# Substitutions in a minibinder against bacterial enamine deaminase

Target, enamine deaminase: MTAIVPDGHSKPIGLYSPGVALSVSATDRLVFVSGQVATDDQGNVLAPGDAGAQAEIVFERIRQVLNGAGGDLADLVNLVIYVHDVARDFKAVSTVRNRVLSRPAPASTLVEVSRLAEEGCLVEISGIAVVSGDGARQVR

Starting binder: MSEEEKLREEYKARLREEVKRLEEAGDDEEAREKALANAGVLLAFLKTGAKPNLTSEEGAEFNKIYSIAKKGDREELQKYADE

The two are predicted to dock like this:
């Protein structure tokens, strides 16, 4: 995966790439990860009031989905991060993202939303990964 | 080592790092609070099976451990670490 950083674009304010490119072989799998939130199996919020703690849980749930496809967080090419209160929680969420992801970083969008589906959830993250189908790795 | 054992060892290693950060924070209250909250999350993961998908019973235990860490109660949190 190769980061695309056009001249004249401002520097990212976190661990994300303006764009990413990679070659995909016929045996690669494109994995779409549904938005993950920090809830138990009954929909009860975990770590209420703490977006950083919720982001920890969310990234571990993303890893679990990717592990089911034979991948890991390093295979992410795209993330969308929905935050309930960016002014309050951006730093906490970004700190978690920056620790659990590696370079080259996935392309990423982080936006504020007025509500998430479950009351008490402060962050929701979806993503797209490309996982090598037979252990072969493509590098650009 | 199994995938579950690998994840448990990762959480233990990160927990040790957060305890070290807590000890190194001294009078920096922001650093202490952050390290304690992080340690609480990691410990809550360890006590509920080192997995992100929890039953409602496991979620209640997770939140109990986390709330102790959020209150800054290091001594009470230590009891869970010793279990």

Every structure and binding outcome here is a prediction from a computer model, not a measurement.

## Variant 1

Do the binder substitutions L7->R, L54->F and N63->Q disrupt association with the target?

Yes, association is predicted to suffer, so the starting design stays. There, binder L54 rests on target L46 and shares a backbone hydrogen bond with target D41, N63 hydrogen-bonds to the backbone of target V45 and A47, and L7 only grazes target E60. The variant cannot be placed reliably. Larger side chains at 54 and 63 may spoil a close fit, though neither is tested alone here.

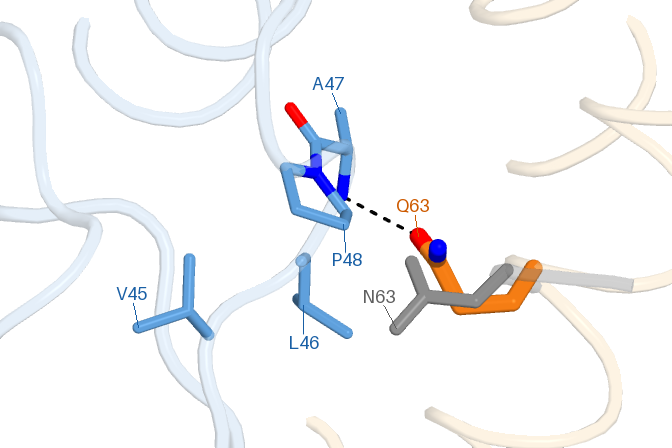
N63->Q beside target V45, L46, A47 and P48, with the old side chain gray, the new one orange and target residues blue. In every panel, a dashed line is a polar contact in that particular model; the description keeps to bonds found in a majority of the models.

## Variant 2

Is it true that E3->K, E10->S and K64->E change the starting design's binding very little?

No, predicted binding deteriorates, and the variant is dropped. Binder E10 forms a salt bridge with target R63, which serine cannot reproduce, while E3 just brushes target N67 and K64 has no steady partner. Losing the bridge could matter, but the model offers no dependable structure to check this against.

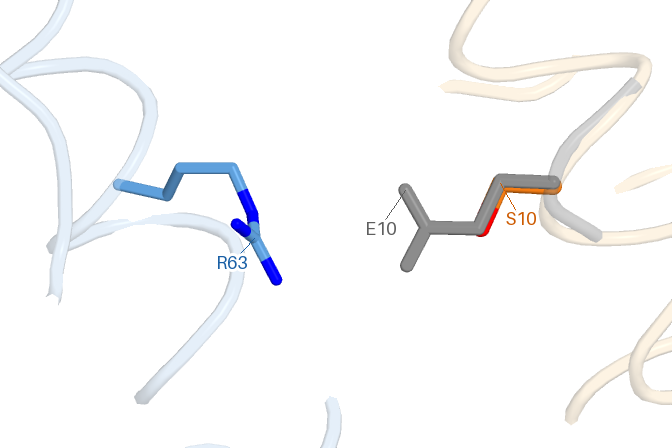
E10->S near target R63, with the variant overlaid on the earlier design's pose.

## Variant 3

In which direction, if any, does binding move with K34->R and N38->K?

Upward: predicted binding improves, and both substitutions are carried forward. On the binder's second helix, R34 lies against target T95, which the lysine hardly reached, and K38 meets target E56, where asparagine had no lasting contact. Binder K70 also gains a salt bridge with target D50. These additions seem to outweigh having both positive side chains near target R99.

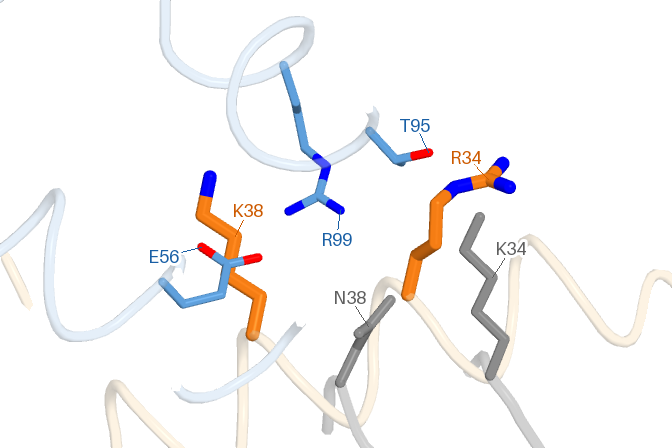
N38->K and K34->R with target E56, T95 and R99.

## Variant 4

Is the pair E30->Q and S56->D affinity-enhancing, affinity-reducing or affinity-neutral?

It is predicted to reduce affinity relative to the best design so far, and is discarded. Glutamine removes the charge behind binder E30's salt bridge with target K91. Binder S56 touches target Q42, so an aspartate there might be repelled by nearby target D40 and D41. With no trustworthy pose, either explanation remains possible.

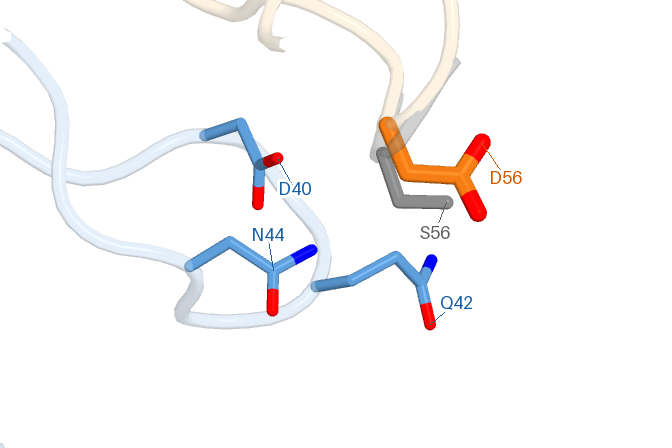
S56->D with target D40, Q42 and N44.

## Variant 5

Does I65->V disrupt the binder's association with the target?

No, the model predicts that association is promoted, and V65 is kept. Neither side chain at this third-helix position makes steady contact with the target. Elsewhere, binder E18 gains a salt bridge with target R99 and Y66 settles against target D50, while S56 leaves target Q42. The smaller residue may let the helices sit differently, an indirect effect.

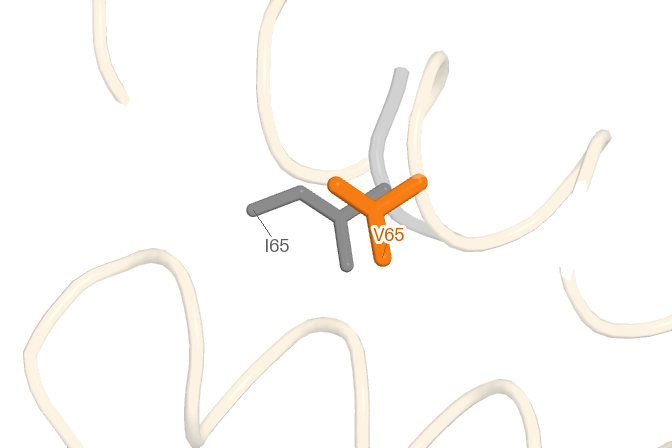
I65->V, with no target residue close enough to draw.

## Variant 6

Compared with the best design so far, does L54->N leave binding nearly unchanged?

No, predicted binding deteriorates sharply, and leucine stays. Asparagine could in principle keep the backbone hydrogen bond to target D41, but its polar amide is a poor partner for target L46. No reliable pose emerges. Since the substitution comes alone, it suggests that this binder loop depends on the side chain as well as the backbone.

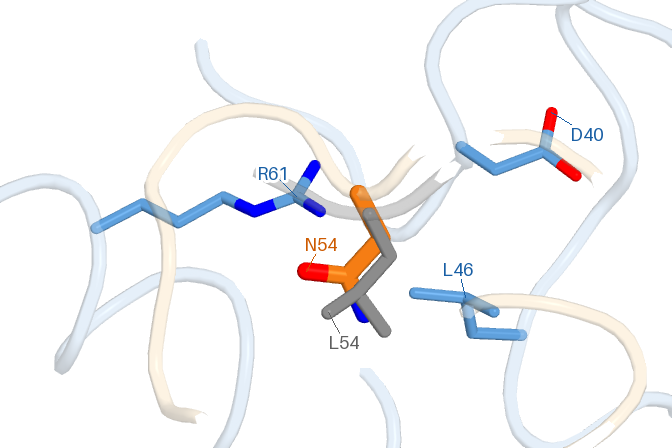
L54->N with target D40, L46 and R61.

## Variant 7

Which way, if either, does E10->L shift binding?

Downward: modelled binding weakens, so E10 remains. In the best design so far, this first-helix glutamate only skims target R63, and leucine finds no steady contact. Binder R14 gains a salt bridge with target E56 as K38 loses its packing there. An acid near target R63 may be useful even without a firm bridge, but the contacts do not settle the cause.

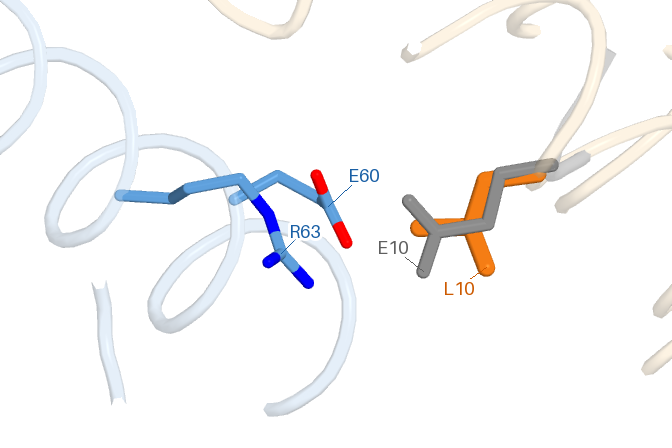
E10->L near target E60 and R63, with the old binder overlaid on the new pose.

## Variant 8

Do L54->P and N63->R together enhance affinity, reduce it or leave it alone?

They greatly reduce predicted affinity, and neither is kept. Binder L54 and N63 both lean on target L46 and hydrogen-bond to the backbone of its loop. Proline restricts the binder's loop, and arginine is probably too long to copy asparagine's bonds. The variant has no dependable pose, and the two effects cannot be separated.

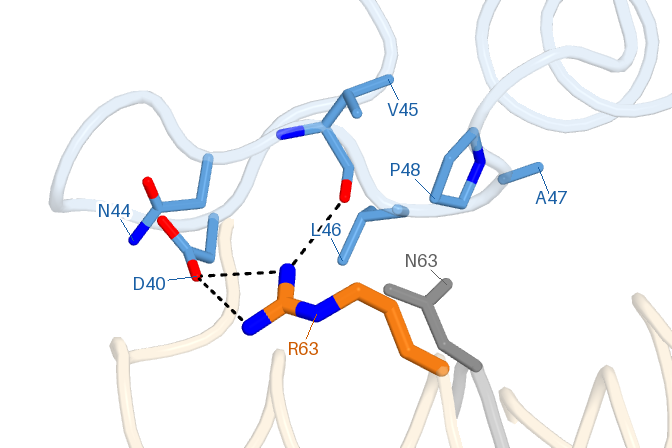
N63->R with target D40 and N44 through P48.

## Variant 9

Is association disrupted by P52->T and F62->Y?

Yes, severely so in the prediction, and the pair is rejected. Binder P52 touches target Q64 and makes a backbone hydrogen bond to target R61, while F62 covers target L46 and I57. The model cannot place the variant with confidence. Threonine may loosen the loop, or tyrosine's hydroxyl may sit badly on that nonpolar patch.

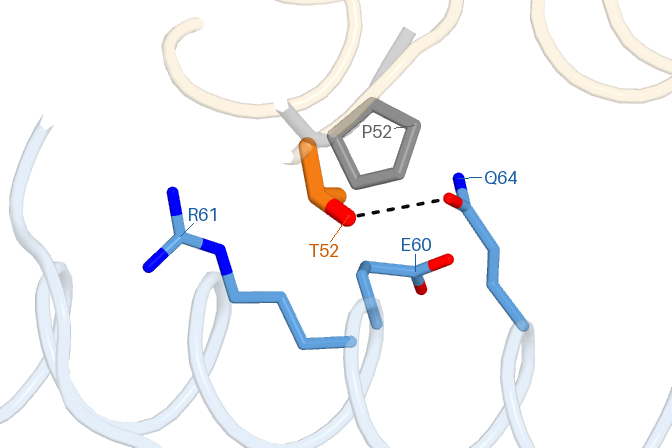
P52->T with target E60, R61 and Q64.

## Variant 10

True or false: A37->T and E61->K make very little difference to binding?

False; predicted binding improves greatly, and this becomes the best design so far. Binder T37, on the second helix, reaches target A53, whereas alanine had no steady contact. Binder position 61 makes none before or after. Threonine plausibly fills a small gap, and lysine may suit the largely acidic site from a distance, but the credit belongs to the pair.

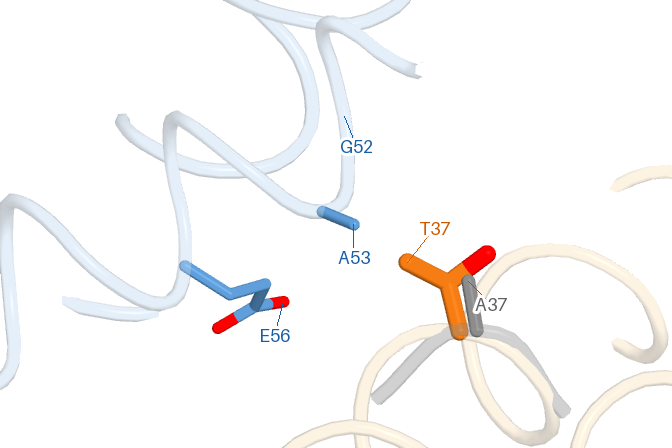
A37->T with target G52, A53 and E56.

## Variant 11

What is the direction of any change in binding with R34->G and T55->S?

No clear change is predicted, so the best design so far stands. Glycine gives up binder R34's packing on target T95 and R99 and its backbone hydrogen bond to the latter. It also removes a positive charge beside that target arginine, which may compensate. Binder position 55 only brushes target D40 and D41 with either residue.

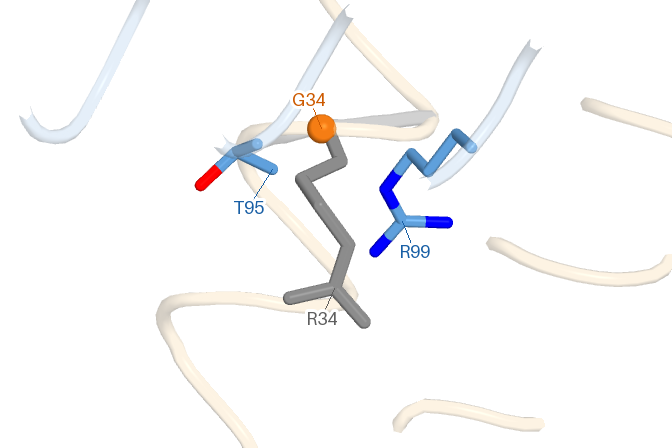
R34->G with target T95 and R99.

## Variant 12

How should E33->D, R74->A and Y80->W be classed: affinity-enhancing, reducing or neutral?

They are affinity-enhancing in the model, and all three are carried forward. Binder position 33, on the second helix, and positions 74 and 80, on the fourth, have no steady target contact before or after. Binder K70 even loses its salt bridge with target D50. The contacts do not explain this gain.

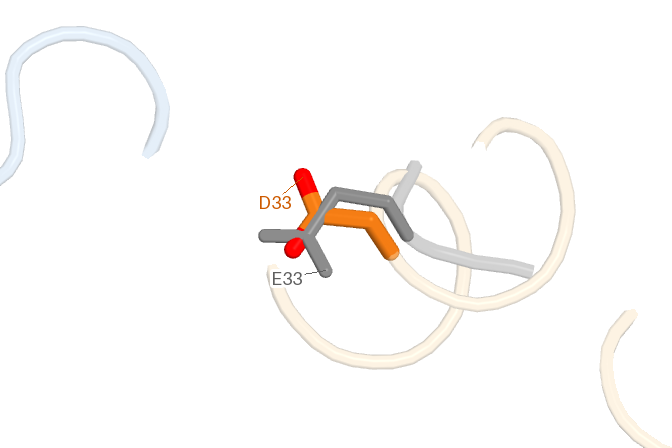
E33->D, with no target residue near enough to show.

## Variant 13

Do E30->D and Y66->R disrupt association?

Yes, predicted association is much weaker, and both are dropped. Binder D30 keeps the salt bridge with target K91. Binder Y66 lies across target A47, D50 and A53 and hydrogen-bonds to the aspartate. Arginine still touches both alanines and forms a salt bridge with target D50, as does binder K70. Losing the aromatic ring is the likelier cause, though it is not isolated, and the extra charge pairs do not rescue the variant.

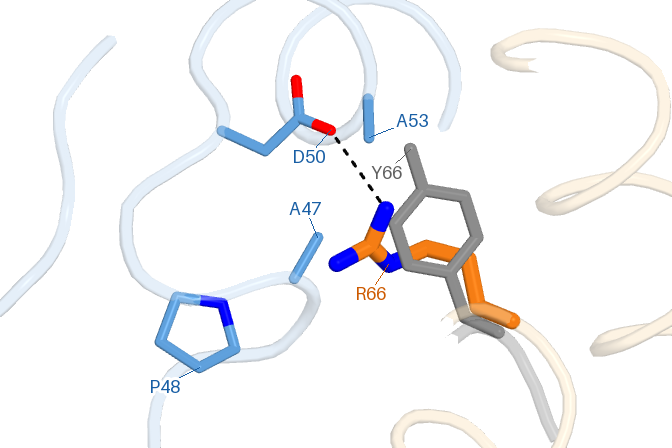
Y66->R with target A47, P48, D50 and A53.

## Variant 14

Is it true that binding hardly changes with P52->L and L54->P?

No, computed binding deteriorates, and the loop stays as it was. Binder L52 keeps the contact with target Q64 and adds target E60 and R61. Binder P54 retains target L46 and the backbone bond to target D41, and adds target D40. However, binder Y11 loses its hydrogen bond to target Q64. That loss, or strain from moving the proline, may outweigh the added contacts.

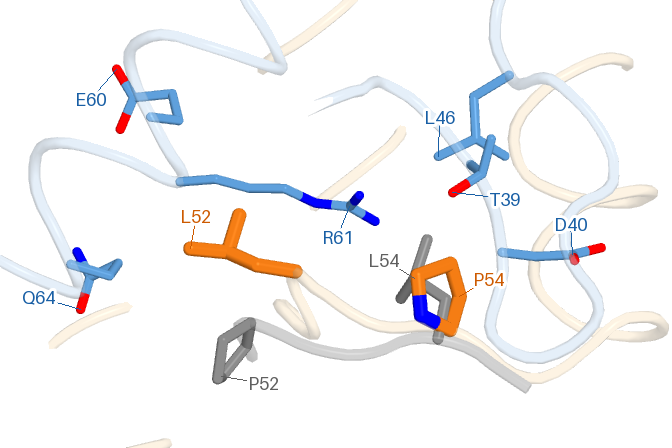
L54->P and P52->L with target T39, D40, L46, E60, R61 and Q64.

## Variant 15

Do K20->E and G72->A move binding up, down or neither?

Neither: predicted binding is about the same, and they are not adopted. Binder position 20, on the first helix, and position 72, in a loop, make no lasting target contact in either design, which fits their tolerance of change.

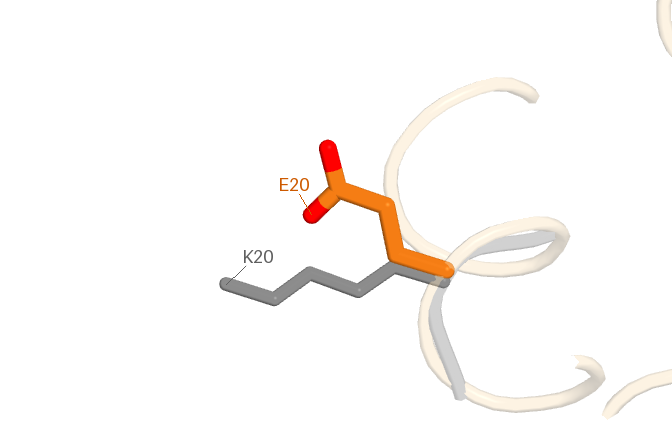
K20->E, with no target residue within drawing range.

## Variant 16

Are R14->M and F45->W, taken together, enhancing, reducing or neutral for affinity?

They are predicted to be neutral and are left out. Methionine loses binder R14's salt bridge with target E60, but also its like-charge proximity to target R63. Tryptophan keeps binder F45's contact with target I57, though not with target E60. Meanwhile, binder E10 pairs with target R63 and Y11 moves against target E60, so gains and losses may cancel.

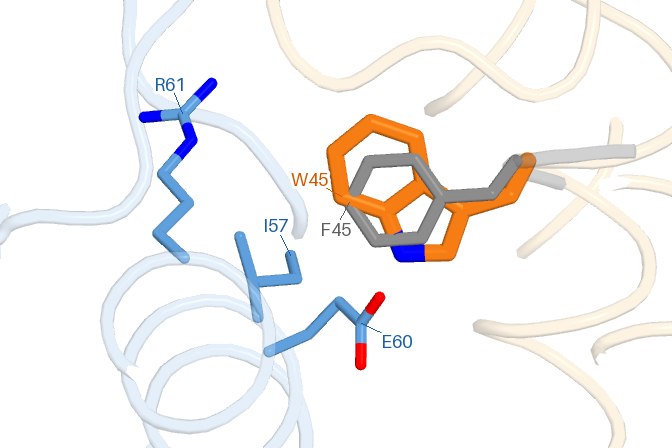
F45->W with target I57, E60 and R61.

## Variant 17

Does combining E18->L, V41->I and L54->G disrupt association?

Yes, the predicted disruption is large, and none is kept. Leucine cannot form binder E18's salt bridge with target R99, isoleucine may crowd V41's seat on target A53, E56 and I57, and glycine has no side chain for target L46. No convincing pose results. Variant 6 makes position 54 a suspect, without clearing the others.

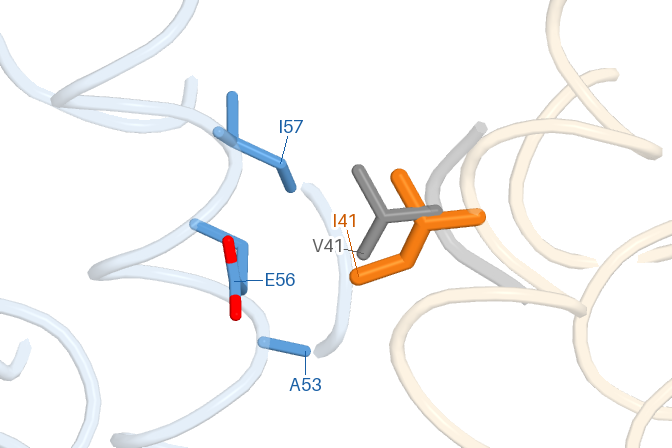
V41->I near target A53, E56 and I57, with the variant overlaid on the earlier design's pose.

## Variant 18

True or false: R21->E and K38->R change binding very little?

True, according to the model, so the best design so far is retained. Binder E21 turns a like-charge encounter with target R99 into a salt bridge. Binder R38 keeps the contact with target E56 and also touches target R99, still positive beside positive. Binder Y11 gains packing on target E60, and R34's charge is no longer close to target R99. These seemingly helpful changes leave the flat outcome unexplained.

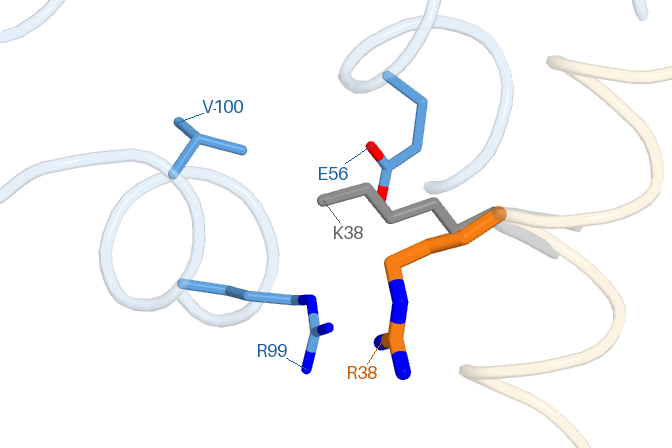
K38->R with target E56, R99 and V100.

## Variant 19

Which category fits L42->F, L54->A and Y66->R: affinity-enhancing, reducing or neutral?

Affinity-reducing, by a wide predicted margin, so the variant is discarded. Binder L42 scarcely reaches target E60, but alanine shortens L54's reach toward target L46, and arginine removes Y66's ring from target A47, D50 and A53. The pose is uncertain, although earlier setbacks involving positions 54 and 66 point toward those two.

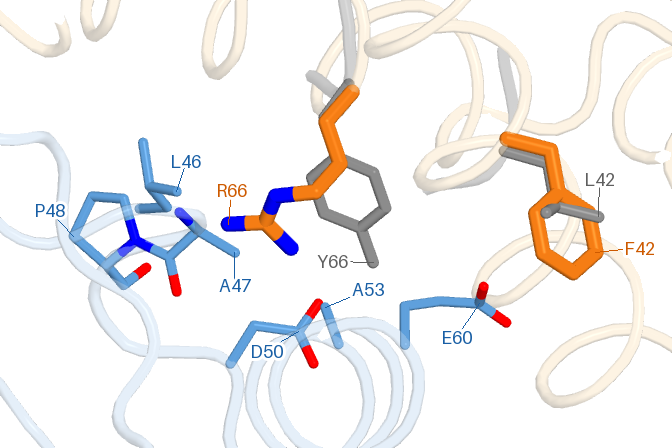
Y66->R and L42->F near target L46, A47, P48, D50, A53 and E60, with the variant overlaid on the earlier design's pose.

## Which design is best overall?

Variant 12 is, with predicted binding far better than the start. It carries E33->D, K34->R, A37->T, N38->K, E61->K, I65->V, R74->A and Y80->W.

Final binder: MSEEEKLREEYKARLREEVKRLEEAGDDEEARDRALTKAGVLLAFLKTGAKPNLTSEEGAKFNKVYSIAKKGDAEELQKWADE

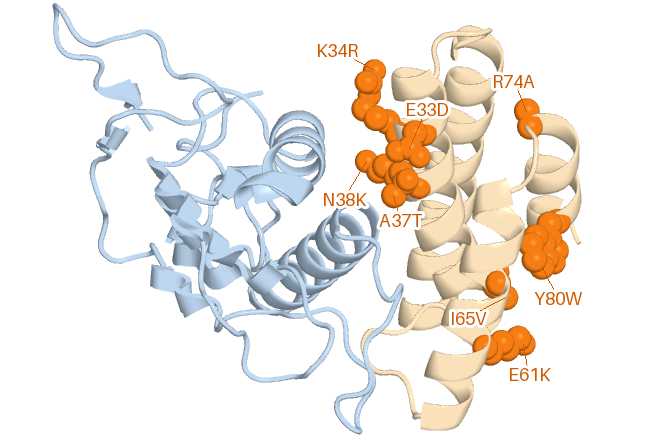
The final complex, with the target pale blue, the binder pale orange and side chains that differ from the start as orange spheres.

## What does this target want from a binder?

The predictions favor nonpolar cover for target L46, A53 and I57, supplied by binder V41, L54 and F62, an aromatic residue at 45 and the ring of Y66. Hydrogen bonds surround this core: from the L54 backbone to target D41, N63 to the backbone of target V45 and A47, Y66 to target D50, and Y11 to target E60 and Q64.

The favored design also extends its second helix's contacts, with T37 on target A53 and a long basic side chain at 38 on target E56. Acids at binder positions 18 and 30 pair with target R99 and K91. Residues with little direct contact count too, since the model prefers valine to isoleucine at 65 and glutamate to leucine at 10.

The predictions argue most consistently against replacing binder L54, although only asparagine is tested there alone. Variants that change P52, F62, N63 or Y66 also fare worse, always alongside other substitutions. Trading these residues for an extra salt bridge or a wider contact is best avoided.